Changing a minibinder against CsrA

The target is the carbon storage regulator CsrA from Pseudomonas.

Target sequence: MALQLTRRTGQKIILSIDPAVDPQEALRWILEEGIEIGVAHIAATQVFLDIRAPLEVKVRRKELVERDNAKLELCSQ

Starting binder: DISVEEAVKRFEKAAKEGDLQGMARVLNEGASSNGIKLKVSIPSPELKEIIRNTLESAIDFFIEIVKLMS

Modelled complex:
Amino acid sequence: MALQLTRRTGQKIILSIDPAVDPQEALRWILEEGIEIGVAHIAATQVFLDIRAPLEVKVRRKELVERDNAKLELCSQ
Amino acid sequence: DISVEEAVKRFEKAAKEGDLQGMARVLNEGASSNGIKLKVSIPSPELKEIIRNTLESAIDFFIEIVKLMS
């Protein structure tokens, strides 16, 4: 999987294993294919990232994950 | 070769010192030393504070992988 995205100062990404996948199978692909977080370009206000990872690894914008988690907590109450 | 614990310690020290190149170097060395193919690639020695959060996300995932291996 190849993904291109940008981040501004203070913005984070989250790398995690897809919860729908067996963690040990995901680990096998991580160890075989590897993960590269490439900084393609650094601009004045943002960084351009090129991320290569197995399909079993999710790369998400942290602010979106936090929004989605807050929504799930409300639904689980 | 450096252990996971030493890599994390050195990463934290580099982060406190604002040594962004050190953060990247330690992460890559720690992963390589422990058989984990996780790498942060940077195009030049000129690093800006803007990449700090990316480096911290990378170390967090390195730790997650180590937990799965144990």
């Amino acid at each position: 999987m190849a993904l291109q995205l940008t981040r501004r100062t203070g913005q984070k990404i989250i790398l995690s294993i897809d919860p729908a996948v067996d963690p040990q199978e995901a680990l096998r692909w991580i160890l075989e294919e590897g993960i590269e977080i490439g900084v393609a370009h650094i601009a004045a206000t943002q960084v351009f990232l090129d991320i290569r990872a197995p399909l079993e690894v999710k790369v998400r914008r942290k602010e979106l994950v936090e929004r989605d988690n807050a929504k799930l907590e409300l639904c689980s109450q | 070769d450096i252990s996971v614990e030493e890599a994390v310690k050195r990463f934290e020290k580099a982060a406190k010192e604002g040594d962004l190149q050190g953060m990247a170097r330690v992460l890559n060395e720690g992963a390589s030393s422990n058989g984990i193919k996780l790498k942060v690639s940077i195009p030049s020695p000129e690093l800006k504070e803007i990449i700090r959060n990316t480096l911290e996300s990378a170390i967090d995932f390195f730790i997650e992988i180590v937990k799965l291996m144990s």

All structures and binding outcomes here are computed, and none has been measured.

1. Binder loop residue K37 lies against target G34 and hydrogen-bonds to the backbone of target E32 and I35, while E64, in helix 3, grazes target L15, S16 and I17. What does K37->P + E64->Q do? Prediction: Computed binding goes up, and this design becomes the incumbent. P37 trades the E32 bond for contact with target L31, and Q64 hydrogen-bonds to the L15 backbone. Either the nonpolar contact or the amide's bond could be responsible.

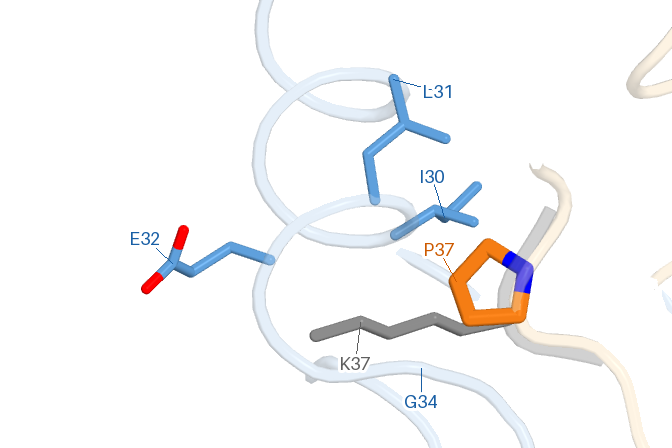
K37->P near target L31, E32 and G34, with the old side chain gray, the new one orange and target residues blue. Each close-up shows one of several predicted models, with close polar atoms joined by dashes; the text follows the consensus of the predictions, so the two can differ.

2. Binder G35, in a loop, just reaches target L31. How does G35->A fare? Prediction: It is predicted to bind far worse, and the incumbent stays. No reliable bound arrangement emerges. The loop may need a backbone shape that favors glycine, or lack room for a methyl group.

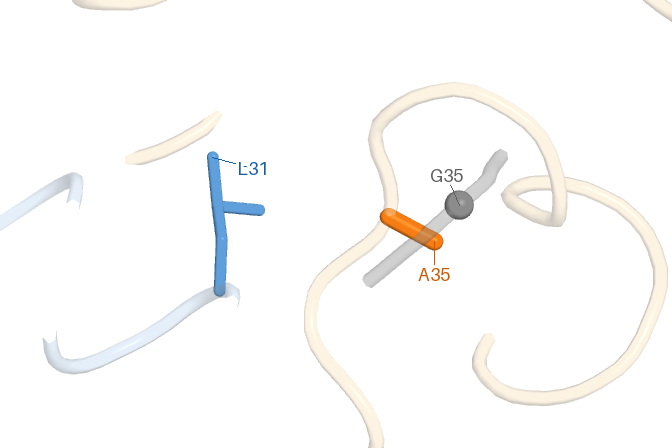
G35->A beside target L31.

3. Binder loop residue K48 rests on target I42, and I65, in helix 3, brushes target L27, I30 and I35. What follows from K48->Y + I65->V? Prediction: The predicted effect is strongly negative. Y48 still meets target I42, V65 no longer reaches I35, and binder S41 loses its hydrogen bond to target E36. These modest shifts do not single out either change.

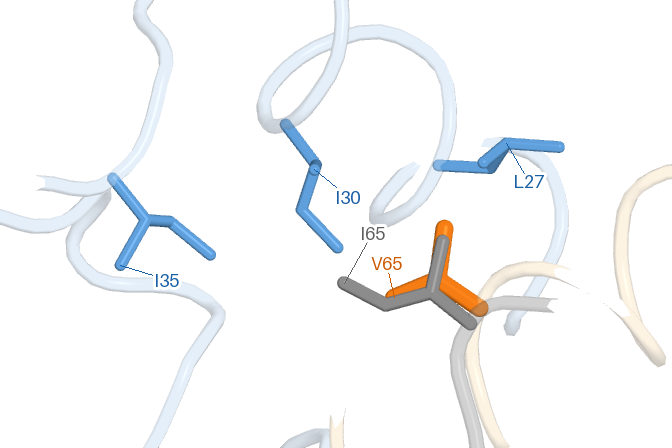
I65->V near target L27, I30 and I35.

4. In binder helix 3, D60 grazes target K12, and F61 sits against target L15, S16, I35 and V57. What about D60->L + F61->N? Prediction: Computed binding goes down sharply, and the binder cannot be placed with confidence. Polar asparagine probably suits this mostly hydrophobic patch poorly, though D60->L may contribute.

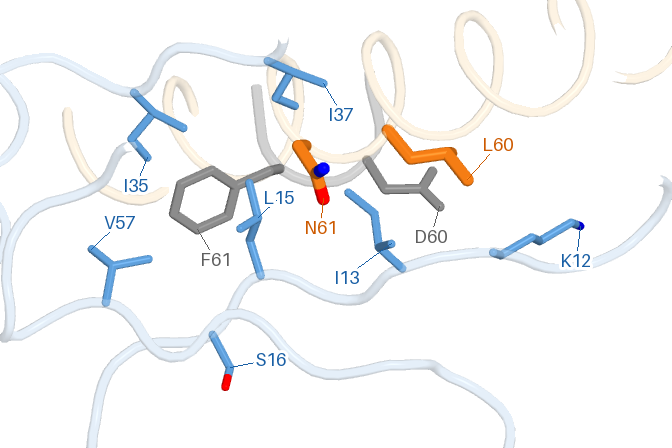
D60->L + F61->N with target K12, L15, I35 and V57.

5. Binder I50, in helix 3, contacts target R8, T9, T45 and Q46, while F61 occupies the patch around target L15. How does I50->F + F61->L compare with the incumbent? Prediction: The pair is predicted to bind much worse. F50 meets target T9, I42, T45 and V47, L61 misses target V57, and binder S41 loses its bond to target E36. The bulkier ring at 50 may displace the helix, but its effect is not isolated.

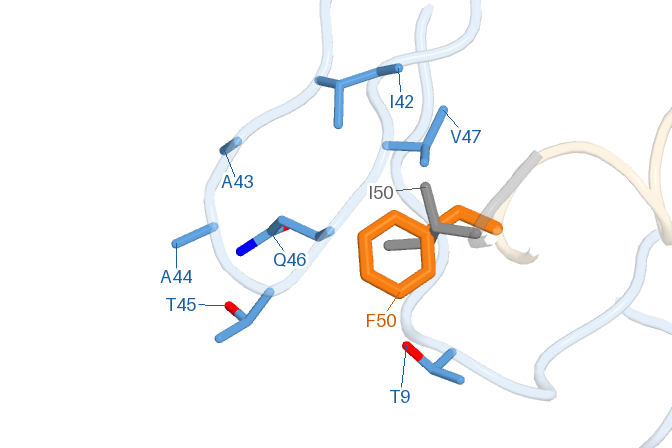
I50->F among target T9, I42, T45 and V47.

6. Binder strand residue S41 pairs through its backbone with target I37 and V39, and both touches and hydrogen-bonds to target E36. What does S41->T do? Prediction: Computed binding is essentially unchanged, so serine stays. Threonine packs less against E36 but keeps the hydrogen bonds, presumably because it also carries a hydroxyl.

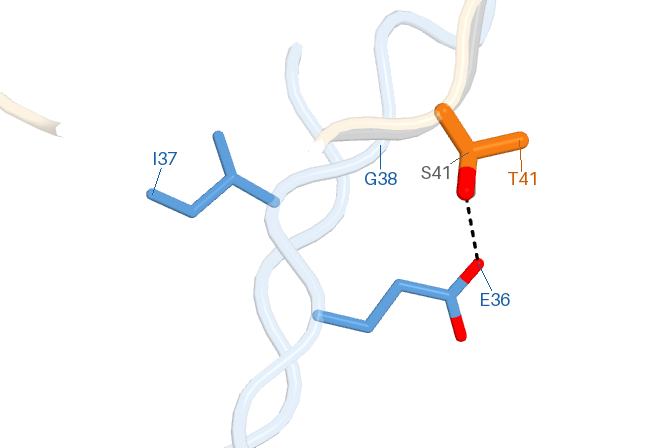
S41->T beside target E36, I37 and G38.

7. Binder Q64 hydrogen-bonds to the backbone of target L15. What is the effect of Q64->M? Prediction: The predicted effect is negative. Methionine lies against target I17 but gives up the bond, suggesting that this stretch of target backbone is better served by a polar partner.

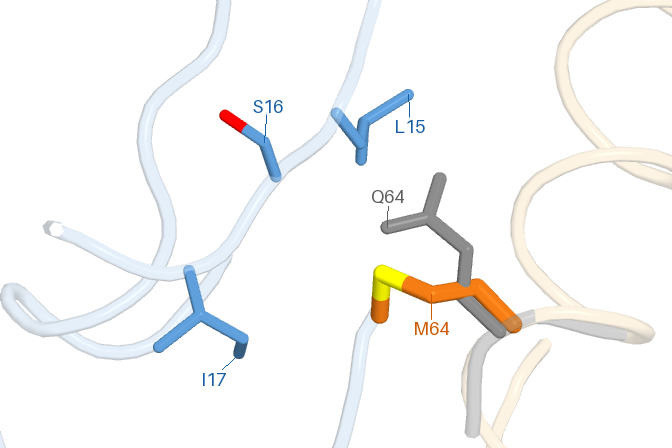
Q64->M near target L15, S16 and I17.

8. Binder G35 skims target L31, and S41 bonds with target E36, I37 and V39. How does G35->P + S41->N fare? Prediction: It is predicted to bind far worse, with no dependable placement on the target. Proline may deny the loop a shape that glycine allows, and asparagine could also disturb the strand pairing.

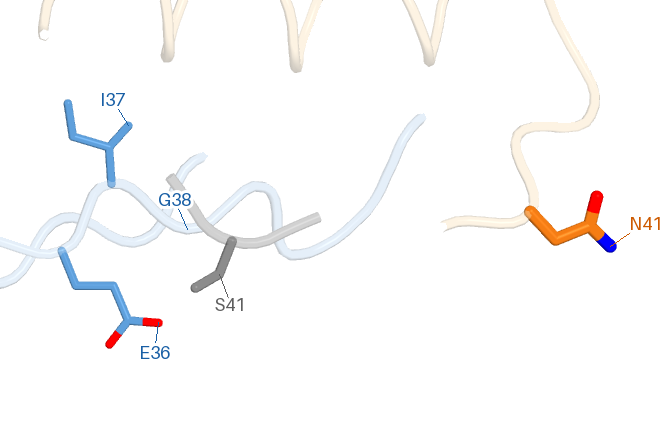
S41->N, overlaid on the incumbent's pose, with target E36, I37 and G38.

9. In binder helix 3, E56 now only brushes target K12, while F61 contacts target L15, S16, I35 and V57. What comes of E56->I + F61->L? Prediction: Computed binding goes down steeply. L61 keeps those partners, I56 makes no lasting target contact, and binder S41 loses its bond to target E36. Removing a negative charge near K12 may matter, but the contacts leave the cause open.

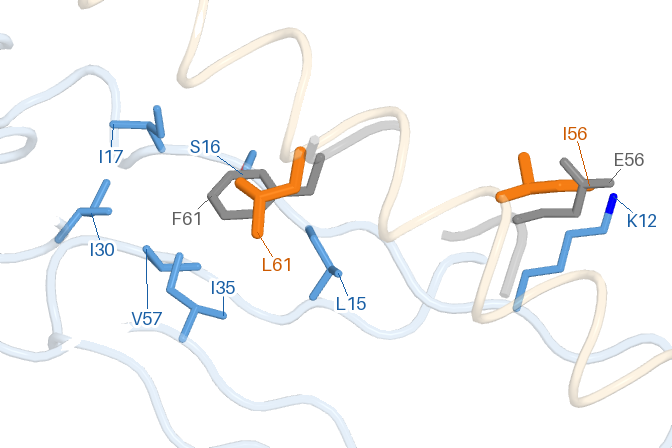
E56->I + F61->L with target K12, L15, I35 and V57.

10. Binder strand residue V40 lightly touches target I37, and F61 fills the patch around target L15. What does V40->Q + F61->T do? Prediction: A large negative effect is predicted, and no trustworthy complex forms in the model. Both changes put polar groups near hydrophobic target side chains, a plausible mismatch.

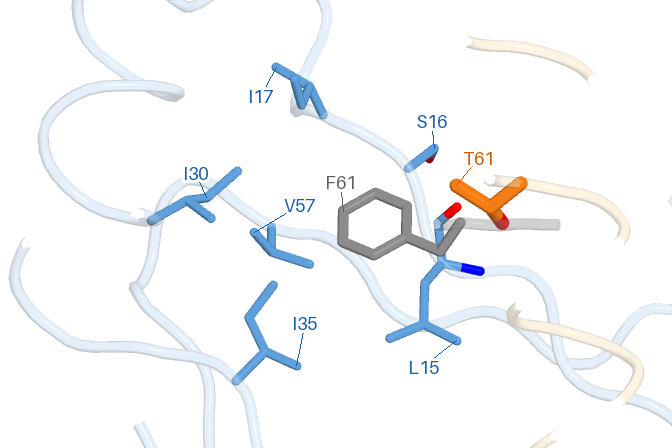
F61->T, overlaid on the incumbent's pose, among target L15, I35 and V57.

11. The binder's own I42, in a loop, rests against target V39. What about I42->V? Prediction: This design is predicted to bind better and becomes the incumbent. Valine only grazes V39, but binder P43 gains contact with target I42, and binder N53 hydrogen-bonds to the backbone of target G10. The shorter side chain may let the rest of the interface settle more comfortably.

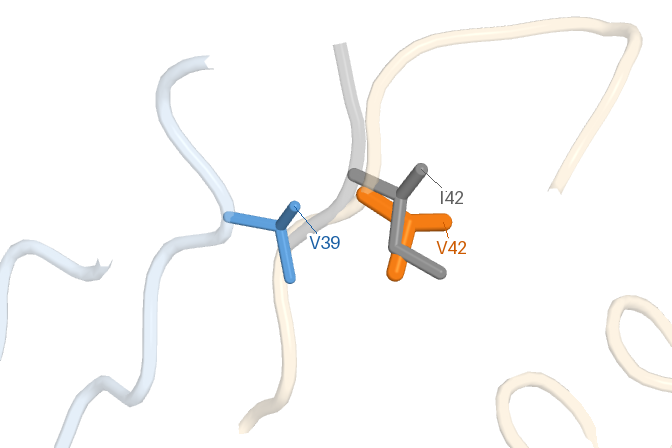
Binder I42->V beside target V39.

12. Binder strand residue K39 pairs with the backbone of target I35 and I37 and touches target E36, while A58, in helix 3, skims I37. How does K39->W + A58->M fare? Prediction: Computed binding goes far down. W39 keeps the old contacts and M58 settles against I37, but binder N53 loses its bond to target G10, and binder I51 moves from target I42 to V39. Added bulk may shift the helix, and losing lysine's charge near E36 could also cost something.

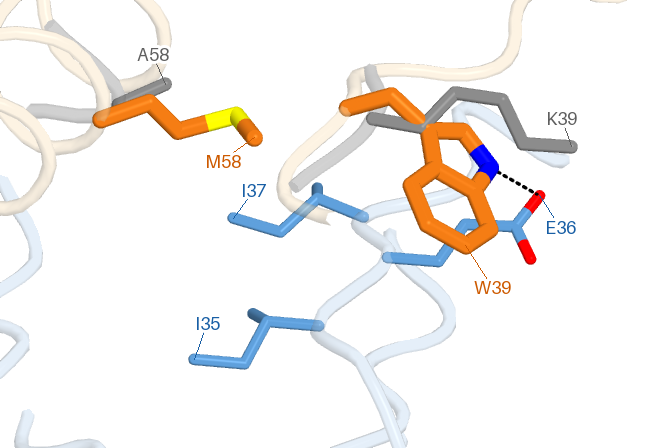
K39->W + A58->M with target I35, E36 and I37.

13. In binder helix 3, S57 touches target I13 and hydrogen-bonds to its backbone, while F61 contacts target L15, S16, I17, I35 and V57. What follows from S57->A + F61->L? Prediction: The predicted effect is positive, and both changes enter the incumbent. A57 gives up the bond but touches I13 and L15, and L61 keeps every partner except I17. Binder L38 gains target I37, binder Q64 gains target S16, and the bond from binder N53 moves from target G10 to Q11. The smaller, nonpolar pair may seat the helix more snugly. Leucine at 61 is thus acceptable here, which suggests that trials 5 and 9 suffer from their other changes or their different background.

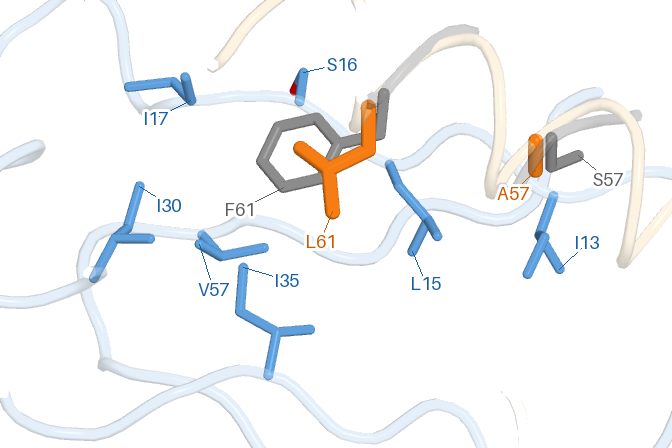
S57->A + F61->L with target I13, L15, I35 and V57.

14. On the binder strand, L38 lies against target I35 and I37, and K39 pairs with their backbone. What does L38->W + K39->M do? Prediction: The variant is predicted to bind much worse, and its position on the target is uncertain. Tryptophan may be too large to let the strands pair, though the loss of lysine could share the blame.

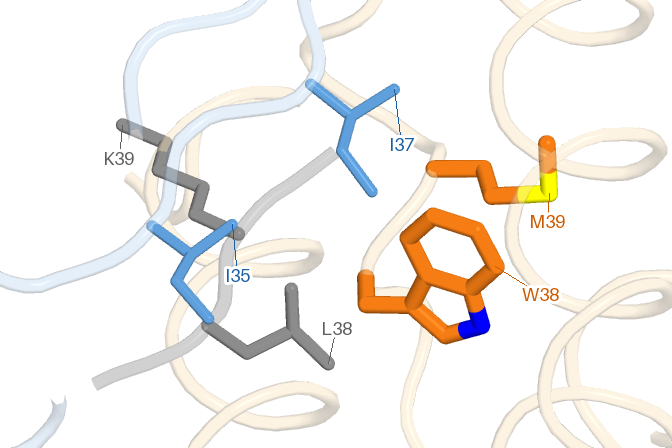
L38->W + K39->M, overlaid on the incumbent's pose, beside target I35 and I37.

15. Binder loop residue P43 touches target V39 and I42, and L61 contacts target L15, S16, I35 and V57. How does P43->V + L61->F compare? Prediction: Computed binding goes down heavily. V43 pairs with the V39 backbone and touches target A40, and F61 adds target I17. Binder L47 gains target H41, A44 and T45, but binder K48 leaves target I42 and binder S41 loses its bond to target E36. Since earlier incumbents accommodate F61, a loop rearranged by the loss of proline is a reasonable but unproven explanation.

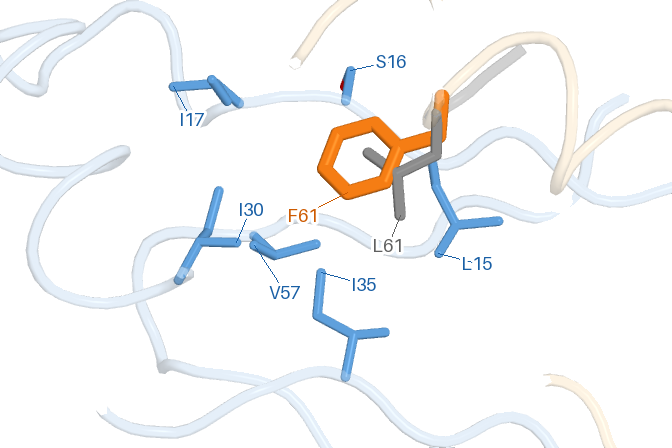
L61->F among target L15, I17, I35 and V57.

16. Binder L61 sits against target L15, S16, I35 and V57. What is the effect of L61->W? Prediction: The predicted effect is strongly negative. Tryptophan also reaches target I17 and I30, but binder A57 loses L15, and binder Q64 loses its S16 contact and a hydrogen bond to the I17 backbone. The large ring probably props the helix away from the target.

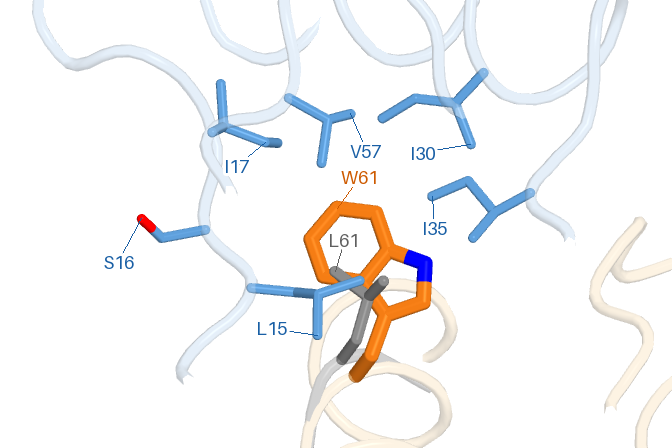
L61->W among target L15, I17, I30, I35 and V57.

The best design is that of trial 13, which carries K37->P + I42->V + S57->A + F61->L + E64->Q. It is predicted to bind far better than the start, with a confidently modelled interface.

Final binder: DISVEEAVKRFEKAAKEGDLQGMARVLNEGASSNGIPLKVSVPSPELKEIIRNTLEAAIDLFIQIVKLMS

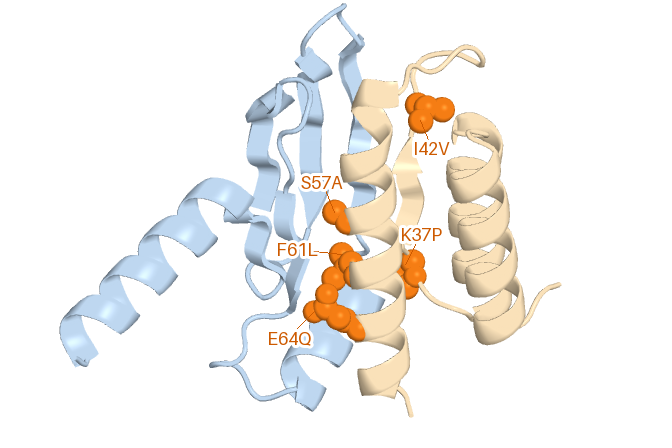
The whole final complex, with the target pale blue, the binder pale orange and side chains that differ from the start as orange spheres.

The predictions favor a binder that pairs a strand with the target's and lays a helix over the neighboring hydrophobic surface. Binder P37, K39 and S41 make backbone bonds with target I35, I37 and V39. Aliphatic binder residues L38 and V40 supply packing, and serine or threonine at 41 offers a hydroxyl to target E36. In the binder's flanking loops, the favored design has glycine at 35, valine at 42 and proline at 43.

Along the binder helix, I50, I51 and T54 cover target T9, I42 and L49, while I65, L68 and M69 meet the target helix around L27 and I30. Between them, the predictions favor small A57 together with medium-sized, hydrophobic L61 near target L15, and an amide at binder position 64 to bond with the target backbone.

Single changes argue against alanine at binder position 35, tryptophan at 61 and methionine at 64. Paired changes warn, less firmly, against polar residues at 40 or 61, extra bulk at 38, 50 or 58, and replacing K39, P43 or E56. In these predictions, a side chain that fits tends to do better than one that merely touches more of the target.